Engineer: An exposed tyrosine marks the site on our target, a WbqC family protein from Bacteroidota, and two helices of a 76-residue minibinder meet over it.

The target sequence is MTFLERKERRLKNNWKSNSLKTLIHPTYFPNIMIFATIVQNDAIWEAQDNYQKQTYRNRCYVSTDQGKQILSIPIKHVGGTQGRQKYKDVQIENDYKWQRQHWRTLQTAYRTSPFFEYYEDEIAPIFENEFKFLFDLNLKTIEVISDCLQIEMAQDQTETYKVDLQSTILDARSLVSCKKEHPFKQEAYVQVFGDRHGFIQNVSVLDLLFNEGTNTLSYLNNINLGFTNG

The starting binder is SFDERREYELKYFYRELQKVLKKKGDKMTEEEKKELQEIKDEIAESLKRGKYEEHAKEIKKLLKRTMRFLHRIKQR

This is the structural model for those sequences.
């Protein structure tokens, strides 16, 4: 299939899903709900909002032999106050060996998964290359997953911050919150340690990729997303 | 064992290629159908040869190629 034929096919799929522009924060190896939103819709990256602590902006969750485990990116404090800087300006604290720690956790958690061996070369550079800005790192993690799935990643970013959106834009920015429950049904798939602690819902898309392989995109497209603007 | 895992993987991907041809064959170009058949033939040859440890790197490369091909066909 040529590039042009692939492009036309993607445009048709967006039309069938109502071709809605969807405003969303990029996150670190997004959870399944966020990534399903990205693949089912025409994403626009929110680039003008302020950083908020304890969100998916600097964390993701994976399933390990100990259960649900957080991978948290250390960030630099600027001004010393409650996250008043723009998300786009947040810098990673690279004095901590977070890349080595995260990669070791992923290797240990997923080396016995069916497909980790086949994706590790594409994922490993996230933990080998230096990133200055958290926003840029997060976009790169989405790009790497998109490349593994061989889908095109959305490129548009906001230029101004808007509280209220046009009715033609789906507001998915609230998905960045770790504390807000969103209605969504997820069908279980086999996880490496699921026989030990049961199925863990809505972890990083990495978990899905390493366990479902080439069925990952179909799984994401079949999720019934439940959310409202705003 | 290593051999049991590689045989399972080779058989799994052979079946995946057959499924894709049945479900999406009419949407594939002739070039894509040729690539699918080439991959199937290499998998079949690997299964026929056995001795998976002796050509482990070749098999891993073949299976990575197979996964990339399947992603290209299954996307959308």
């Amino acid at each position: 299939m040529t590039f042009l034929e692939r492009k036309e096919r993607r445009l048709k799929n967006n039309w069938k899903s109502n071709s809605l522009k969807t405003l969303i924060h990029p996150t670190y190896f997004p959870n399944i709900m966020i990534f399903a939103t990205i693949v089912q819709n025409d994403a626009i990256w929110e680039a003008q909002d302020n950083y908020q602590k304890q969100t998916y902006r600097n964390r993701c969750y994976v399933s390990t032999d100990q259960g649900k485990q957080i991978l948290s990116i250390p960030i630099k404090h600027v001004g010393g106050t409650q996250g008043r800087q723009k998300y786009k300006d947040v810098q990673i604290e690279n004095d901590y060996k977070w890349q080595r720690q995260h990669w070791r956790t992923l290797q240990t958690a997923y080396r016995t998964s069916p497909f980790f061996e086949y994706y590790e070369d594409e994922i490993a550079p996230i933990f080998e290359n230096e990133f200055k800005f958290l926003f840029d790192l997060n976009l790169k993690t989405i790009e790497v997953i998109s490349d593994c799935l061989q889908i095109e990643m959305a490129q548009d970013q906001t230029e101004t911050y808007k509280v209220d959106l046009q009715s033609t834009i789906l507001d998915a920015r609230s998905l960045v919150s770790c504390k807000k429950e969103h209605p969504f049904k997820q069908e279980a798939y086999v996880q490496v340690f699921g026989d030990r602690h049961g199925f863990i819902q809505n972890v990083s898309v990495l978990d899905l990729l390493f366990n479902e392989g080439t069925n990952t995109l179909s799984y994401l497209n079949n999720i019934n997303l439940g959310f409202t603007n705003g | 064992s290593f051999d049991e895992r590689r045989e399972y993987e080779l058989k799994y991907f052979y079946r995946e290629l057959q499924k894709v041809l049945k479900k999406k064959g009419d949407k594939m170009t002739e070039e894509e159908k040729k690539e699918l058949q080439e991959i199937k033939d290499e998998i079949a040859e690997s299964l026929k040869r056995g001795k998976y440890e002796e050509h482990a790197k070749e098999i891993k490369k073949l299976l990575k190629r197979t996964m990339r091909f399947l992603h290209r066909i299954k996307q959308r």

Analyst: Every structure and binding outcome here comes from computation, not experiment. That tyrosine, target Y118, touches binder E9 on helix 1 and L63 and M67 on helix 3. Further along helix 3, H71 hydrogen-bonds to target Y119 and the C148 backbone. The best design so far serves as our template.

Engineer: Is E9D/M67L/H71R an upgrade over the start?

Analyst: No, a predicted downgrade. It alters E9's hydrogen bond partner role at target Y118, M67's packing against target F115, Y118, Y119 and T214, and the H71 site. The design has no reliable pose, so no single mutation takes the blame.

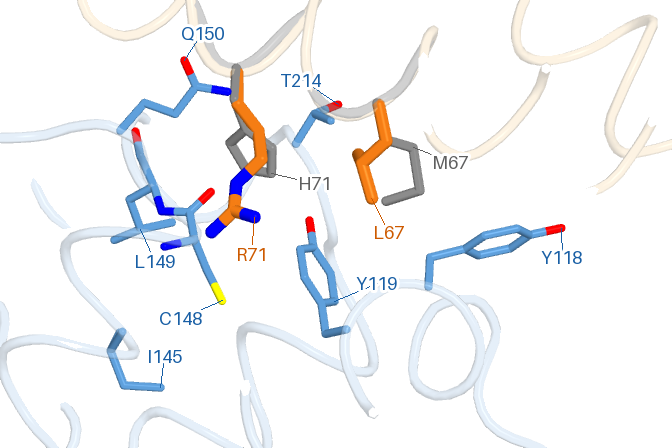
H71R and M67L overlaid on the template pose near target Y118, Y119 and T214, with old side chains gray, new ones orange and target residues blue. The close-ups each come from a single predicted structure, whose polar contacts are dashed; a bond that most other predictions lack is treated as absent in the text.

Engineer: Would M67S/K74W/Q75Y make a stronger or weaker binder?

Analyst: Weaker, by prediction. Serine offers less nonpolar surface than M67, and tryptophan replaces the lysine that hydrogen-bonds to target T214 and N215. Q75 only grazes the target. Where the new side chains settle is uncertain.

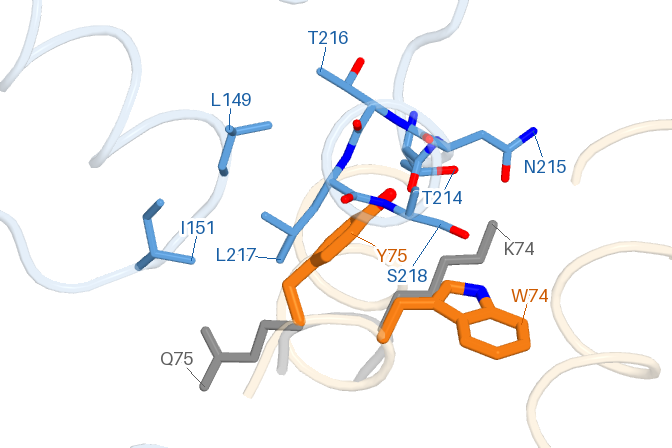
Q75Y and K74W overlaid on the template pose near target L149, T214 and N215.

Engineer: Is R6W/L70H/R76H a favourable change?

Analyst: No, it is computed to be unfavourable. Binder R6 pairs with target E117, L70 rests on target T214, and the terminal R76 lies near target R9. Losing the salt bridge or the leucine may hurt, but no dependable pose confirms that.

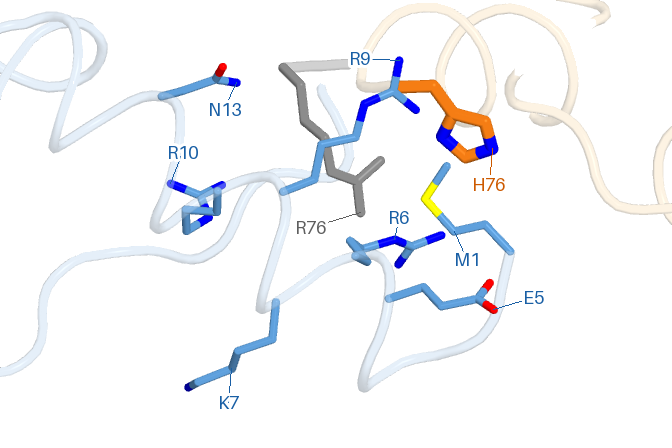
R76H overlaid on the template pose near target R9, R10 and N13.

Engineer: With R6Y/E16K, would the binder hold on more firmly?

Analyst: No, less firmly in the model. On helix 1, E16 only brushes target T214 and N215, so removing binder R6's salt bridge is the likelier cost, though the new contacts are unresolved.

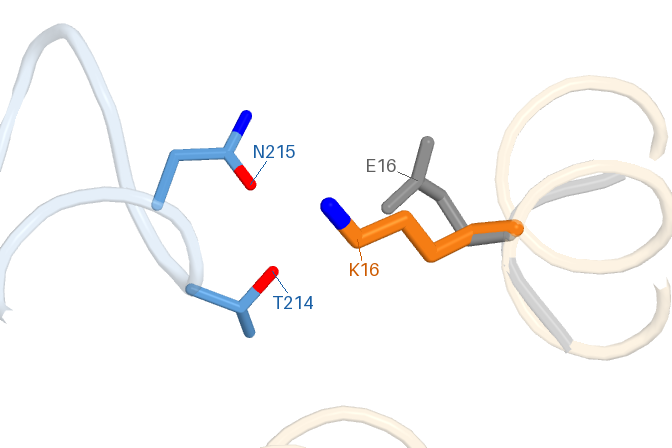
E16K overlaid on the template pose near target T214 and N215.

Engineer: Is E9P/R76M going to bind worse?

Analyst: Yes, worse is the prediction, with no trustworthy pose. Proline cannot reproduce E9's hydrogen bond to target Y118 and may distort helix 1. The effect of R76M cannot be separated out.

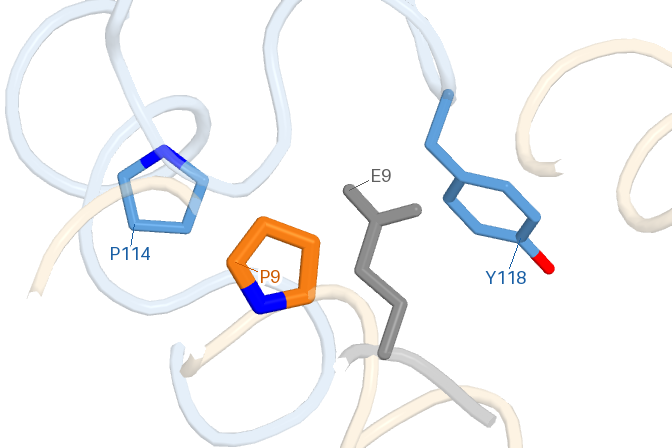
E9P with target P114 and Y118.

Engineer: Does R76L favour or disfavour binding?

Analyst: It strongly favours predicted binding and becomes the template. Arginine puts a positive charge beside target R9, whereas neutral leucine just skims target R9 and N13, so relief of repulsion is the probable reason. Binder E32 also gains a salt bridge to target R9, and Q75 gains hydrogen bonds to the target backbone at L149 and Q150.

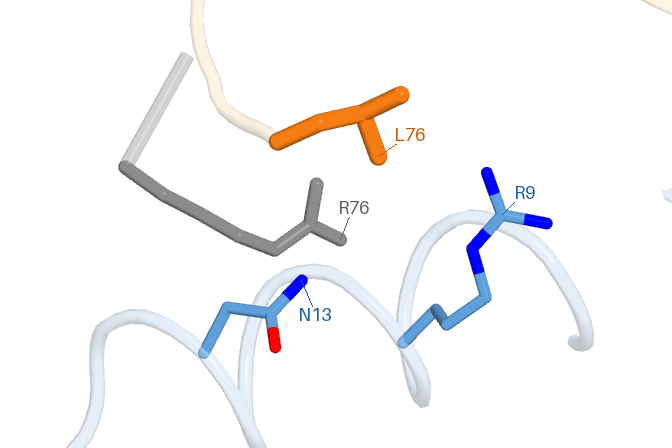
R76L near target R9 and N13, with the old binder overlaid on the new pose.

Engineer: Is H71N an upgrade on that template?

Analyst: No, a large predicted downgrade. Asparagine keeps the bond to the target's C148 backbone and adds one to Q150, but loses the Y119 bond and the packing against C148, L149 and T214. Binder R72 and K74 lose packing too. In this template, the smaller side chain seems to fill the site poorly.

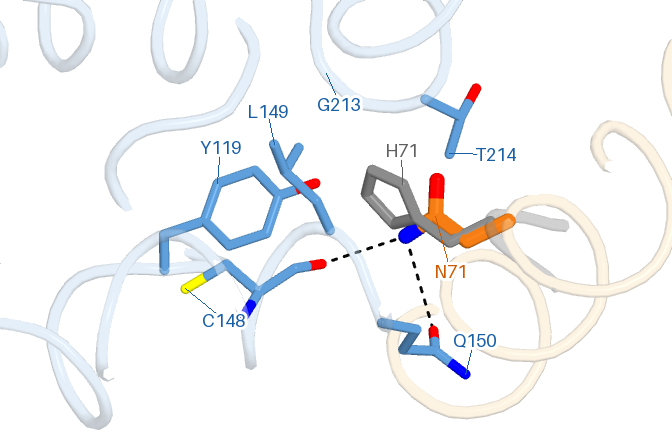
H71N with target Y119, C148, Q150 and T214.

Engineer: Would you call E32Y/R72N/K74Q stronger or weaker?

Analyst: Much weaker, as modelled. In the template, E32 pairs with target R9, R72 lies against target R6 and Q150, and K74 bonds to target T214 and N215. Disturbing these may outweigh easing R72's repulsion with target R6, but the new arrangement is unclear.

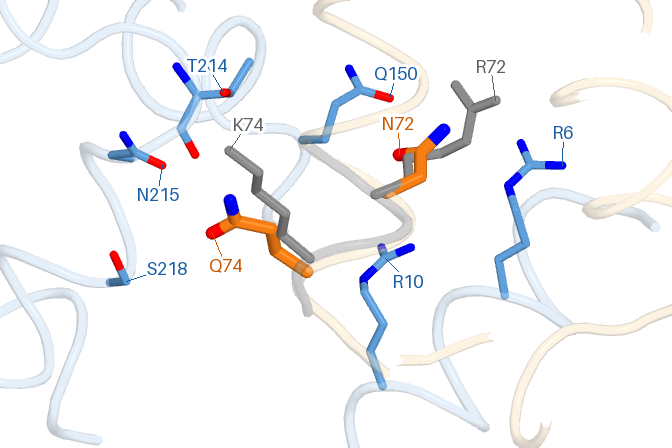
K74Q and R72N overlaid on the template pose near target R6, Q150, T214 and N215.

Engineer: Could you say whether L63W/K74Q/L76D is favourable?

Analyst: Very unfavourable, by prediction. Tryptophan may crowd target Y118 where L63 fits, and K74's hydrogen bonds are again at risk, while L76 has little contact to lose. Without a credible pose, this remains inference.

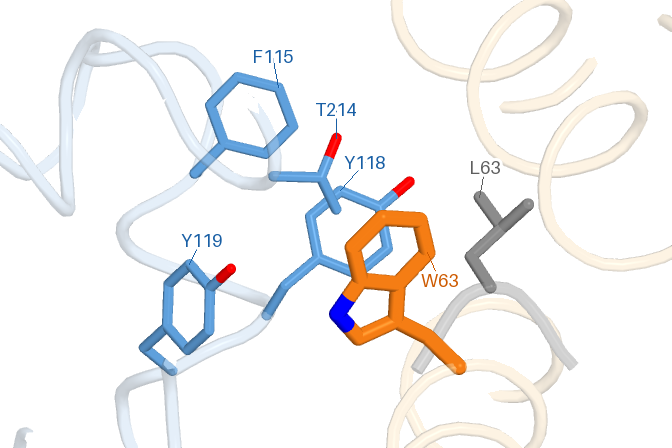
L63W with target F115, Y118 and Y119.

Engineer: Would K64R/L70K/H71R grip the target more firmly?

Analyst: No, the expected grip is far weaker. K64 touches target Y118 and pairs with D121 and E122, and arginine preserves its charge. The other mutations bring long, charged side chains to positions packed against target T214, a plausible mismatch, although their placement is unknown.

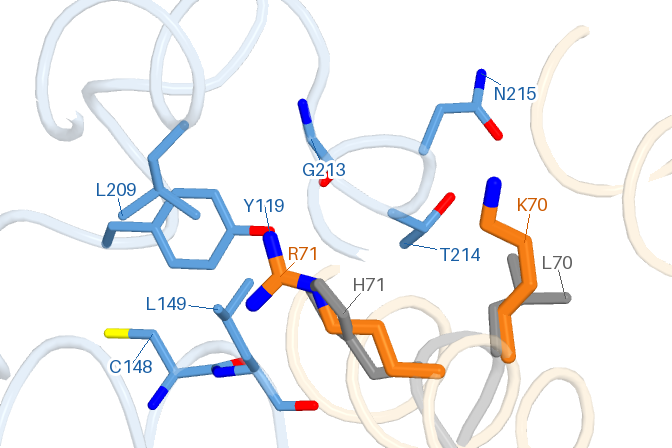
H71R and L70K overlaid on the template pose near target Y119, L149 and T214.

Engineer: Will M67L/H71Y bind worse?

Analyst: Yes, far worse in the prediction, and no clear pose emerges. Leucine may fit the target's aromatic patch differently from methionine, and tyrosine may be too long to make H71's bonds to target Y119 and C148.

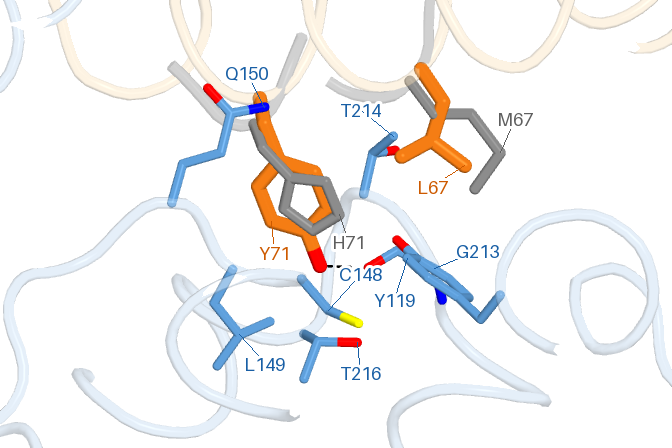
H71Y and M67L with target Y119, C148 and T214.

Engineer: Comment on whether E31S/M67F/L70K favours binding.

Analyst: It heavily disfavours computed binding. E31, on helix 2, hardly reaches target M1, so suspicion falls on a rigid ring replacing M67 and a charge replacing L70 against target T214. The pose is too uncertain to decide.

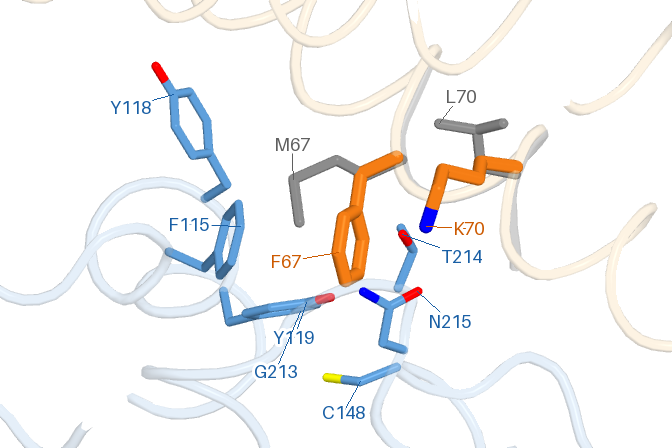
M67F and L70K overlaid on the template pose near target F115, Y118, Y119 and T214.

Engineer: Is T29S an upgrade?

Analyst: No, a modelled downgrade. T29, in a binder loop, rests against target M1, and serine keeps no stable contact. Threonine's methyl group probably supplies that packing.

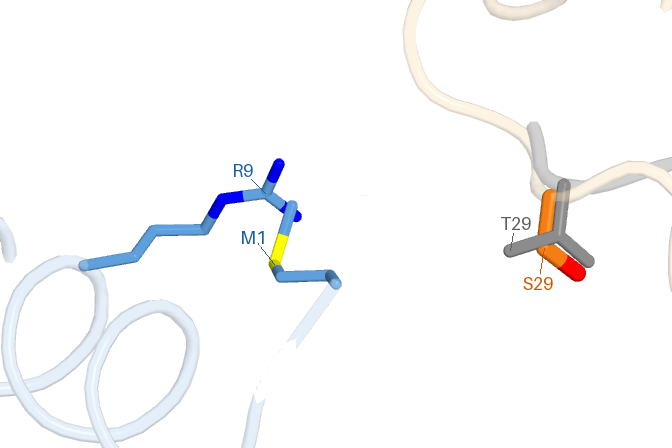
T29S with target M1 and R9.

Engineer: Is the binder stronger or weaker with E31Q?

Analyst: Neither; predicted binding is comparable, and the template stays. A marginal contact with target M1 disappears, while binder R5 gains a hydrogen bond to the target's P114 backbone.

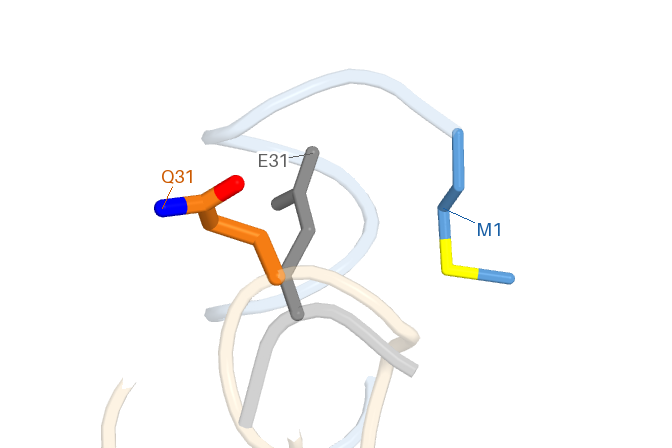
E31Q with target M1.

Engineer: Is M67I/R68K favourable?

Analyst: Yes, it is predicted to be favourable, and both mutations enter the template. Isoleucine retains methionine's contacts with target F115, Y118, Y119 and T214. Lysine trades arginine's salt bridge to target D147 for one to E122, bonds to the D147 backbone and lies against Q150. Binder K64 gives up its own pairing with target E122. Either mutation could account for the gain.

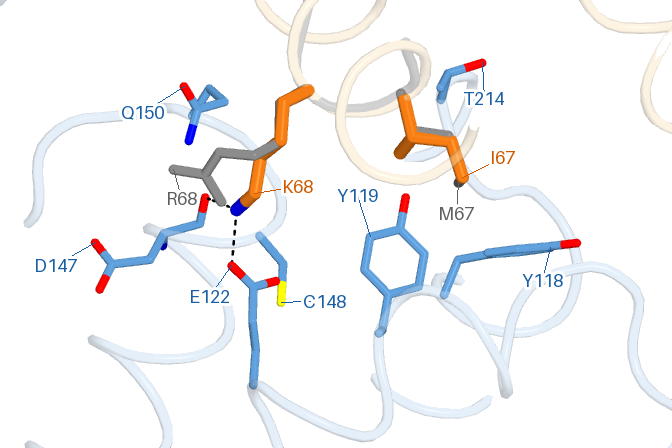
M67I and R68K with target Y118, Y119, E122 and D147.

Engineer: Would Y12N/K68E hold the target more firmly?

Analyst: No, far less firmly, as computed. Binder Y12 scarcely touches target N215 in this template. K68E puts a negative charge facing target E122 and D147, so repulsion is a reasonable inference, though there is no reliable pose.

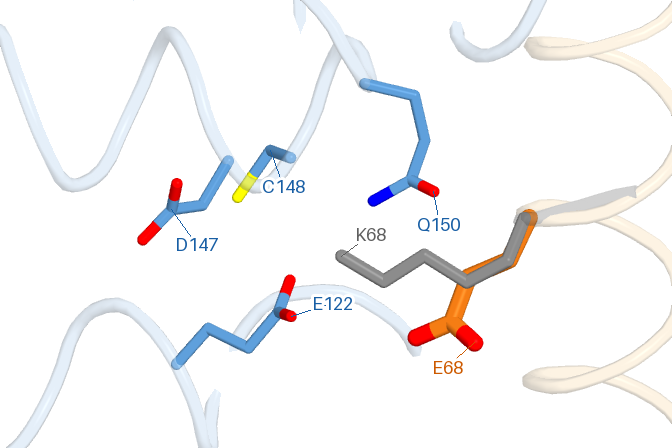
K68E overlaid on the template pose near target E122, D147 and Q150.

Engineer: Is R5K/E42K/H71N going to bind worse?

Analyst: No, about equally in the model, so the template is unchanged. K5 swaps a hydrogen bond to the target's S113 backbone for a salt bridge with E117, and position 42 stays out of contact. Here N71 keeps histidine's bonds to target Y119 and C148 and its packing, though binder K68 loses its backbone bond to target D147. Asparagine's fit apparently depends on the surrounding design, or K5 offsets a cost.

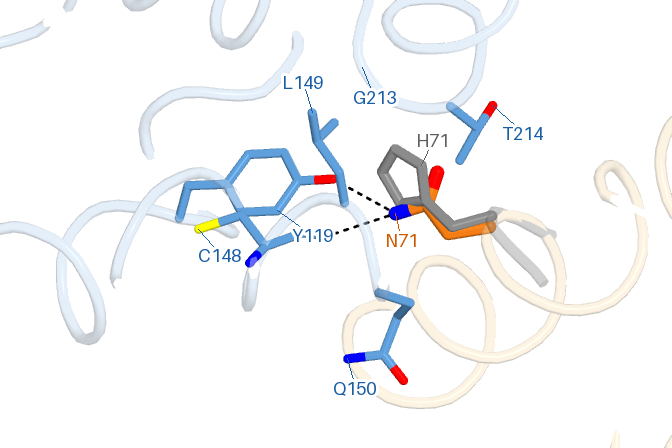
H71N with target Y119, C148, L149 and T214.

Engineer: Does D3E/E9D/K23E favour or disfavour binding?

Analyst: It favours predicted binding and becomes the template. On helix 1, positions 3 and 23 make no lasting target contact, and D9 keeps E9's bond and packing with target Y118, still near the like-charged E117. Elsewhere, binder K60 gains salt bridges to target E120 and D121, and Y12 meets target F115 as I67 leaves it. The mutated residues' own contacts do not explain the gain.

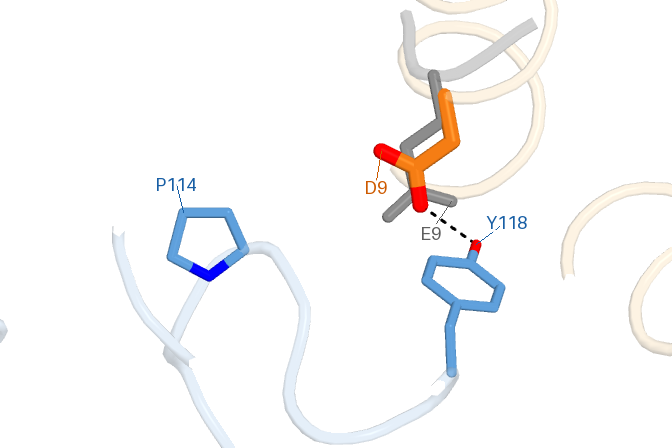
E9D with target P114 and Y118.

Engineer: Which design is best overall?

Analyst: The one carrying D3E/E9D/K23E/M67I/R68K/R76L, which has a confidently modelled interface and is predicted to bind far better than the start.

Its sequence is SFEERREYDLKYFYRELQKVLKEKGDKMTEEEKKELQEIKDEIAESLKRGKYEEHAKEIKKLLKRTIKFLHRIKQL

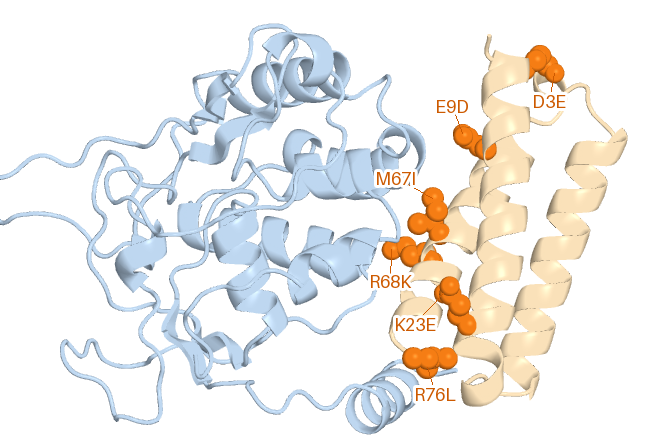
The whole final complex, with the target pale blue, the binder pale orange and side chains differing from the start as orange spheres.

Engineer: What does this target want from a binder?

Analyst: The predictions favour a nonpolar strip on helix 3, with L63, I67 and L70 covering target Y118, Y119 and T214. Beside it, lysines at 60, 64 and 68 meet the target's acidic E120, D121 and E122. Position 71 suits a compact side chain that both packs and hydrogen-bonds to target Y119 and C148, which histidine does more consistently than asparagine. Binder K74 and Q75 add hydrogen bonds at the helix end.

On helix 1, the favoured design has aromatics at 12 and 13 against target F115, arginine at 6 for target E117, and a carboxylate at 9 bonding to target Y118. It also keeps binder T29 on target M1 and E32 paired with target R9.

The clearest single preference is leucine over arginine at 76, beside that same target R9. The predictions also discourage serine at 29. More tentatively, since these mutations come in groups, they discourage large aromatics at 63, 67 or 71, an acid at 68, lysine at 70, arginine at 71, and replacing binder R6 or K74.